# Editing a minibinder against a Streptomyces DUF6415 protein

The target is a DUF6415 family natural product biosynthesis protein from Streptomyces.

Target sequence: MTTTPATQEPVRANTMRALCTRVLTPNTYRIPGGEVRETTALLHGYVRLLLGETGGVSQACTDAERLLSHGPGEGRLGAWIHMRALARVCRVLLIERQVRRQRNSAAAGRAPQDPDVVVKQ

Starting binder, the first reference: MTLREELKEKAPPGSPDEEQLDFIVLFHKFNFAGPGLDLSPEELERMKKDYYDDFVEQTLKMVKMLAEEKKKAEE

Backbone model:
Amino acid sequence: MTTTPATQEPVRANTMRALCTRVLTPNTYRIPGGEVRETTALLHGYVRLLLGETGGVSQACTDAERLLSHGPGEGRLGAWIHMRALARVCRVLLIERQVRRQRNSAAAGRAPQDPDVVVKQ
Amino acid sequence: MTLREELKEKAPPGSPDEEQLDFIVLFHKFNFAGPGLDLSPEELERMKKDYYDDFVEQTLKMVKMLAEEKKKAEE
Repeated sequence: MTTTPATQEPVRANTMRALCTRVLTPNTYRIPGGEVRETTALLHGYVRLLLGETGGVSQACTDAERLLSHGPGEGRLGAWIHMRALARVCRVLLIERQVRRQRNSAAAGRAPQDPDVVVKQ
Repeated sequence: MTLREELKEKAPPGSPDEEQLDFIVLFHKFNFAGPGLDLSPEELERMKKDYYDDFVEQTLKMVKMLAEEKKKAEE
């Protein structure tokens, strides 16, 4: 069975941000390894999605590409560090996307329809 | 003092190893704030320091927990 990210519904920025916040909450070092792996898979997908939108023009994009290419370090420590690094870069990419969209909206003089924030009426 | 030196000083012997330290040092450098945050240079430096301190604290807690688990498994 293929995963939910292959569906037509876009992942909302708030969903991605909430996961990043949860990962970066103090004392997440107690999270079991299986949950670390699942969360890493989600963050990996989010970071890839955000990179696809940007074209890799910032330092955060470069760092994100390195993280995706490098993969987790050895053991629980390496996996946990990798998960947290993905969350950090994902949060920065989300901020950059929001700034870019604000700038585009102001430059155009009208509110663009944002595909990741769809008003379904 | 560098992040590598601080971790080696405060962590249990042999953990993190040199490869793990390379990984940790690489990944702590990611930008905390992107474009669009209206922070003074002073506020930005304060946020970077707080983030660094949290990173070191949480990493040390993880390393110490793993060392304790290994010790208990040997008993």

Each edit's effect is inferred from how a model rates the interface, so structures and outcomes are computed, not measured.

## Design 1

Problem: What does P16->Y + T59->F do, placing aromatic rings in a binder loop and helix 3?

Solution: It scores level with the reference, which stays. Binder F59 rests against target L77, where threonine only grazed target W80 and I81, and binder Y16 finds no lasting partner. Binder F30 loses its backbone hydrogen bond to target R88.

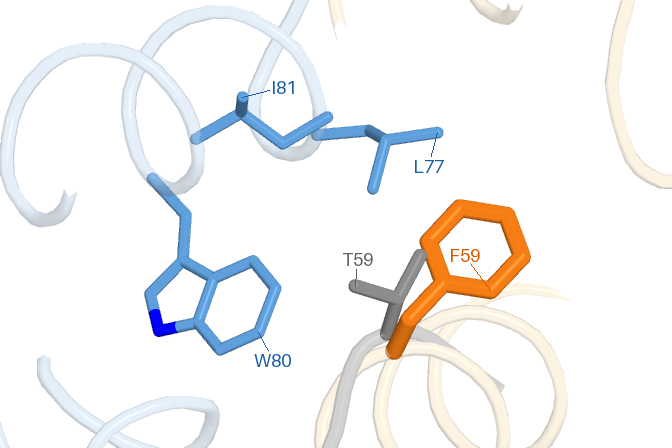
T59->F beside target L77, W80 and I81, with the old side chain gray, the new one orange and target residues blue. The close-ups each come from a single predicted structure, whose polar contacts are dashed; the text follows the consensus of the predictions, so the two can differ.

## Design 2

Problem: How does F27->M, in binder helix 2, fare?

Solution: It scores far above the reference and replaces it. Methionine keeps the ring's contacts with target L67, I81, H82 and A85, giving up H70 and a backbone hydrogen bond to R88. Other contacts shift too, with binder N31 reaching target R88 and binder T59 reaching target I81. A flexible chain may fit this largely nonpolar patch better than a rigid ring.

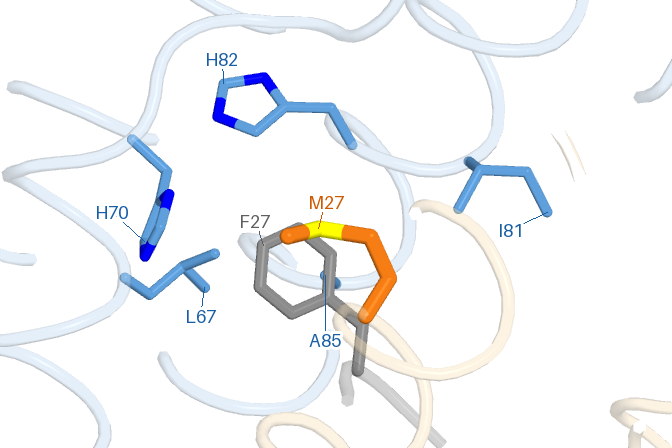
F27->M among target L67, H70, I81, H82 and A85.

## Design 3

Problem: What happens with L37->M in a binder loop?

Solution: The score hardly moves, and leucine stays. Leucine touches target I95 and V99, while methionine holds only I95, suggesting that the V99 contact matters little.

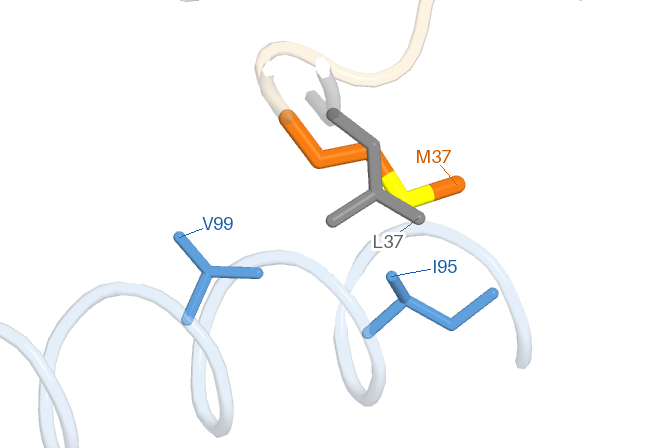
L37->M near target I95 and V99.

## Design 4

Problem: Does the loop edit P16->L make a difference?

Solution: This design scores above the reference and takes its place. Both side chains merely brush target L77, so direct contacts do not explain the gain. Removing proline's backbone constraint may let the loop settle differently.

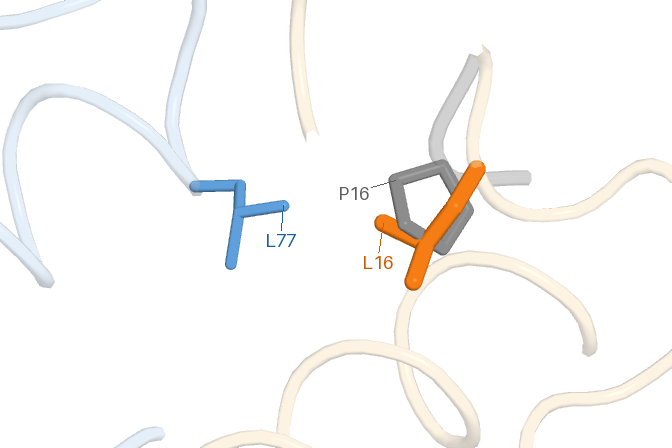
P16->L beside target L77.

## Design 5

Problem: What follows from T59->R in binder helix 3?

Solution: It scores far below the reference and is dropped. Threonine lies against target I81, but the arginine design cannot be placed reliably. Since phenylalanine was tolerated here in design 1, charge beside a nonpolar surface is a likelier cause than size alone.

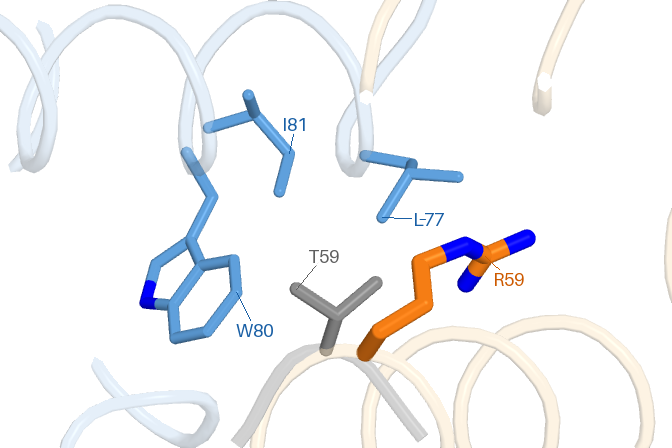
T59->R laid onto the earlier design's pose, near target L77, W80 and I81.

## Design 6

Problem: How do two lysines, L16->K + F23->K, compare with the reference?

Solution: The pair scores far below it and is discarded, with no trustworthy placement on the target. In the reference, binder L16 skims target L77, and binder F23, in helix 2, covers target P72, G73, G78 and I81. Positive charge may suit this region poorly, but neither edit can be blamed alone.

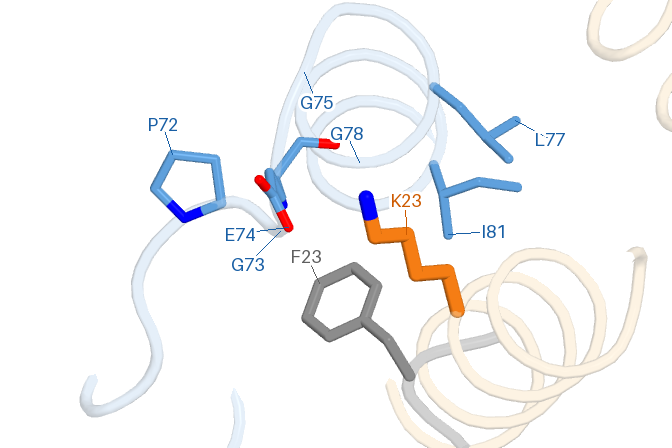
F23->K laid onto the earlier design's pose, near target P72, G73, E74, G75, L77, G78 and I81.

## Design 7

Problem: Where does N31->W, in binder helix 2, land?

Solution: About even with the reference, which is kept. Asparagine hydrogen-bonds to the backbone of target A85 and leans on target R88, whereas tryptophan only grazes R88. The hydrogen bond seems dispensable, or is offset by new contacts such as binder L26 with target H70.

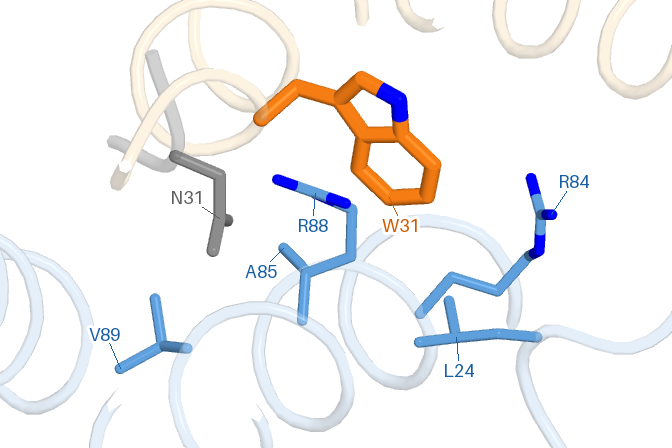
N31->W with target L24, R84, A85, R88 and V89.

## Design 8

Problem: What comes of F23->D, trading a ring for an acid?

Solution: The design scores about the same, and phenylalanine stays. Aspartate gives up the ring's packing and only skims target H70, G73 and G78. Binder L26 and M27 both gain contact with target H70, which may compensate.

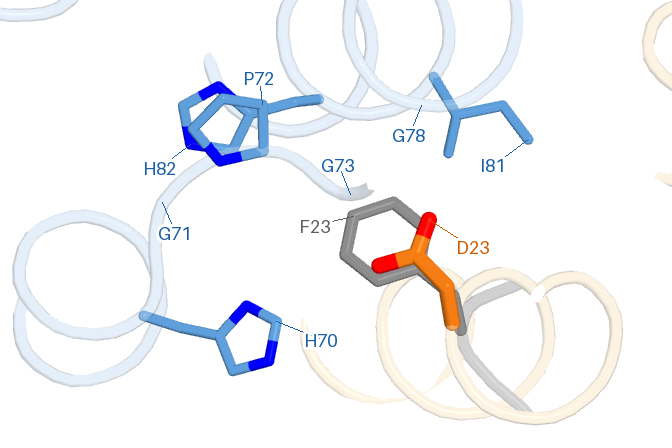
F23->D with target H70, G71, P72, G73, G78, I81 and H82.

## Design 9

Problem: Does A33->G, in a binder loop, shift the score?

Solution: Not appreciably, so the reference stands. Alanine meets target Q59, while glycine only brushes target Q59 and D63. The methyl group appears to add little against these polar neighbours.

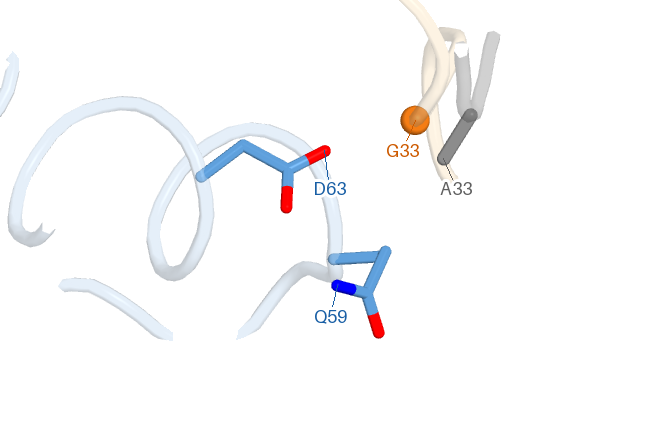
A33->G near target Q59 and D63.

## Design 10

Problem: What about a neutral amide, F23->N?

Solution: It scores on a par with the reference and is not kept. Like aspartate, asparagine trades the ring's packing for light touches on target H70, G73 and G78, and binder L26 again reaches target H70. This position apparently does not need a ring.

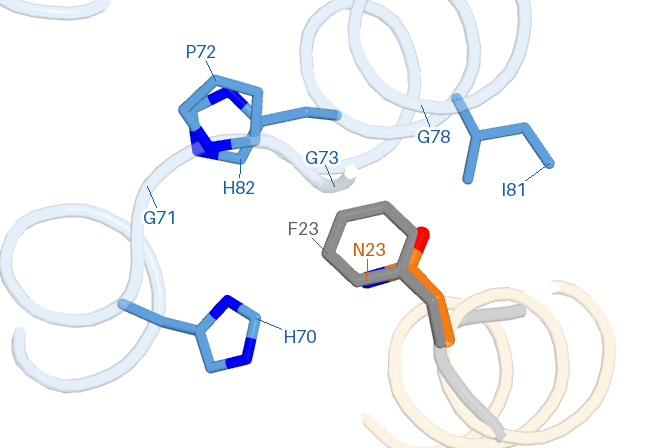
F23->N with target H70, G71, P72, G73, G78, I81 and H82.

## Design 11

Problem: How does binder helix 2 respond to F23->M + F30->D?

Solution: The pair scores below the reference and is set aside. Binder M23 lies on target L77 and G78. Binder D30 replaces phenylalanine's packing against target R66, L67 and H70 with a hydrogen bond to H70, and binder M27 also loses target L67. Given the tolerance at binder position 23, uncovering target L67 is a plausible cause, though the edits are not separated.

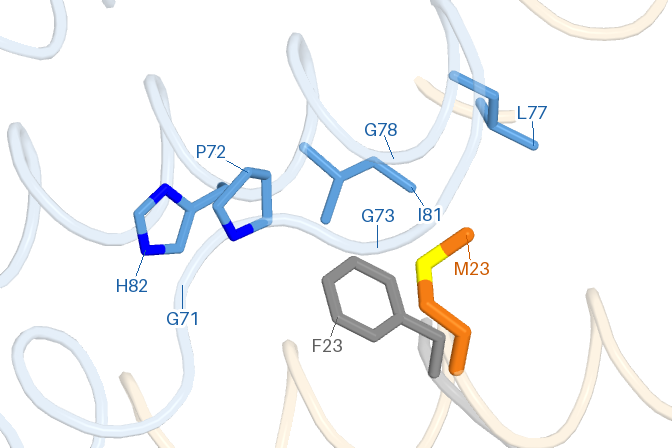
F23->M with target G71, P72, G73, L77, G78, I81 and H82.

## Design 12

Problem: What is the effect of Y51->G + K61->R in binder helix 3?

Solution: The result is roughly a tie, and the reference remains. Glycine loses most of tyrosine's contact with target R88. Arginine, long and positive like lysine, preserves the hydrogen bond to target N27 and the packing against target Y29.

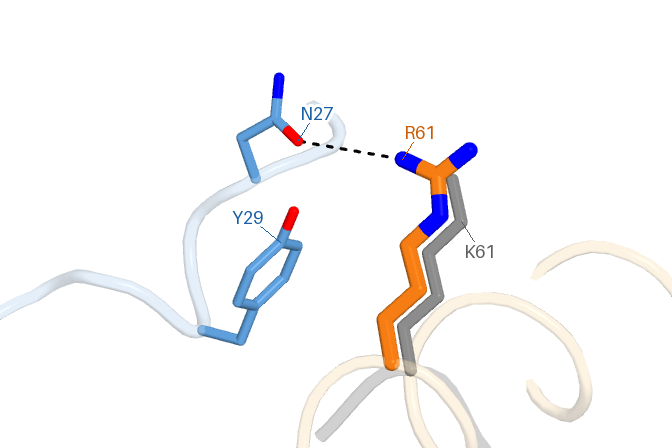
K61->R beside target N27 and Y29.

## Design 13

Problem: How do the loop edits A33->T + P35->K fare?

Solution: They score level with the reference, and neither is kept. Binder residue 33 moves from target Q59 to V92. Binder residue 35 leaves target I95 for Q59 and a salt bridge with target D63. The loop seems to exchange partners without net benefit.

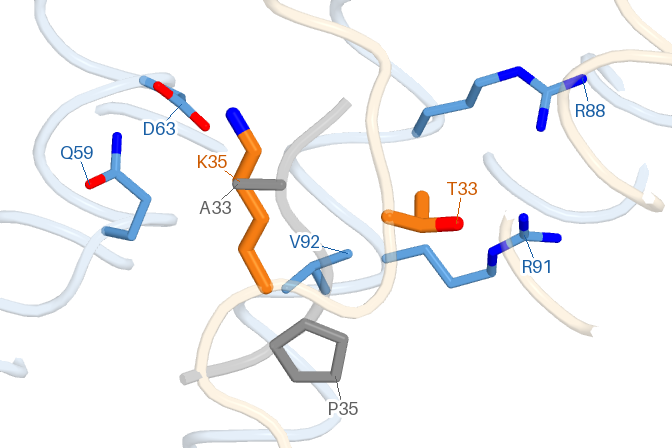
A33->T + P35->K, with the old binder laid onto the new pose, near target Q59, D63, R88, R91 and V92.

## Design 14

Problem: What happens when D54->Q removes a charge from binder helix 3?

Solution: The score is essentially unchanged, and aspartate stays. Its salt bridges with target R84 and R88 give way to glutamine's hydrogen bonds with target R88 and the backbone of target L24. Neutral polar contacts appear to serve about as well.

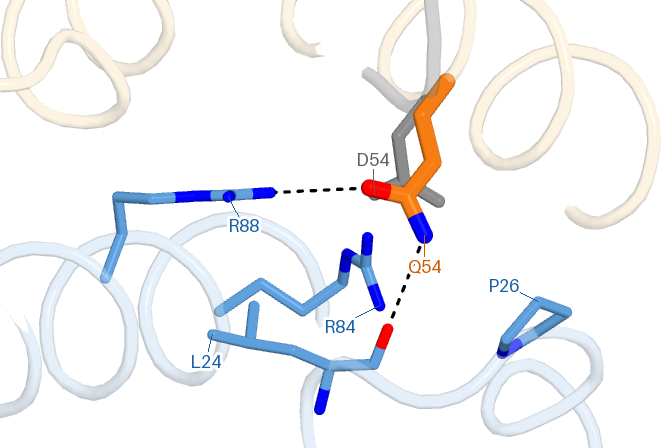
D54->Q with target L24, P26, R84 and R88.

## Design 15

Problem: Where does F30->V + F55->R, spanning binder helices 2 and 3, rank?

Solution: It scores below the reference and is rejected. Valine only grazes target D63, giving up phenylalanine's hold on target R66, L67 and H70. Binder residue 55 loses its faint contact with target R88. Valine may be too short to reach, although the new arginine could also be responsible.

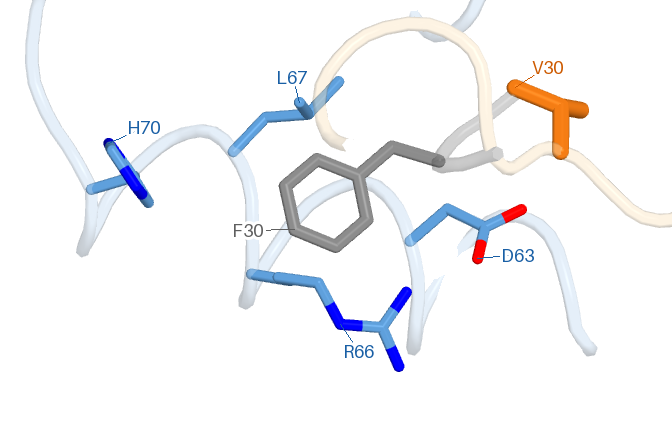
F30->V facing target D63, R66, L67 and H70.

## Design 16

Problem: And what does F30->L do on its own?

Solution: It scores about even with the reference, which is retained. Leucine loses target H70 but still covers target R66 and L67, as aspartate and valine did not. Nonpolar reach may therefore matter more here than aromaticity.

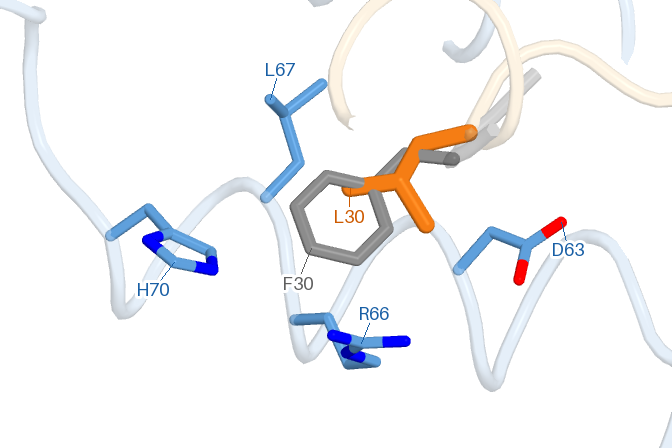
F30->L facing target D63, R66, L67 and H70.

## Design 17

Problem: What results from D17->T + N31->G, in a binder loop and helix 2?

Solution: The pair scores above the reference and succeeds it. Binder residue 17 has no stable target contact before or after. Glycine loses asparagine's hydrogen bond and only skims target A85 and R88. Meanwhile binder F23, L26 and A33 gain target H82, H70 and V89 respectively, and binder L37 loses target V99. Removing a side chain may let its neighbours settle closer, but neither edit can take sole credit.

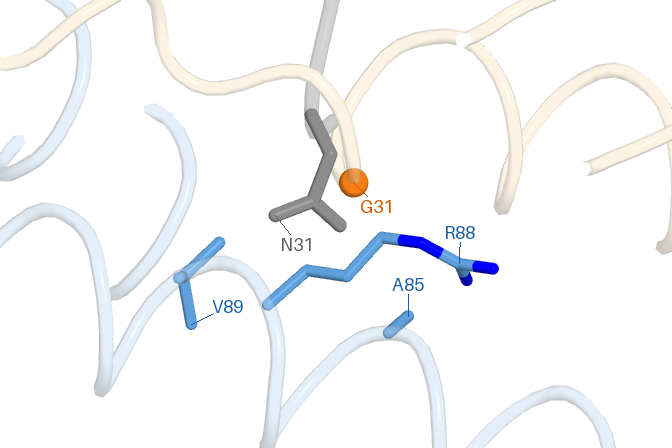
N31->G beside target A85, R88 and V89.

## What the predictions favor

The best design carries P16->L + D17->T + F27->M + N31->G. It scores far above the start, and its interface is predicted with confidence.

Final sequence: MTLREELKEKAPPGSLTEEQLDFIVLMHKFGFAGPGLDLSPEELERMKKDYYDDFVEQTLKMVKMLAEEKKKAEE

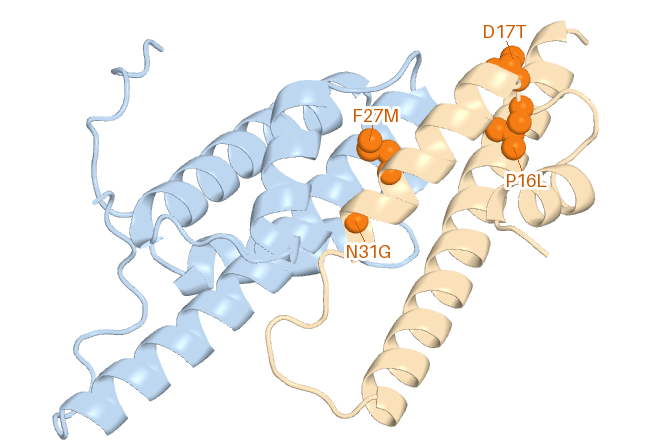
The whole final complex, with the target pale blue, the binder pale orange and side chains that differ from the start as orange spheres.

On binder helix 2, the predictions favor nonpolar side chains that reach target L67. The clearest preference is methionine over phenylalanine at binder position 27, which also meets target I81, H82 and A85. Binder position 30 takes phenylalanine or leucine, while position 23 tolerates aspartate or asparagine. Leucine is favored over proline at binder position 16, as is the pairing of T17 with G31.

On helix 3, binder T59 meets target I81, and nonpolar binder M62, V63 and L66 gather around target L77. Binder E69 pairs with target R76, and binder D54 with target R84 and R88, though glutamine also serves at 54. Binder positions 62, 63, 66 and 69 are never varied, so their roles rest on modelled contacts alone.

The predictions argue against arginine at binder position 59 and lysines at 16 and 23 together. With less certainty, since each comes with a second edit, they also disfavor aspartate or valine at binder position 30.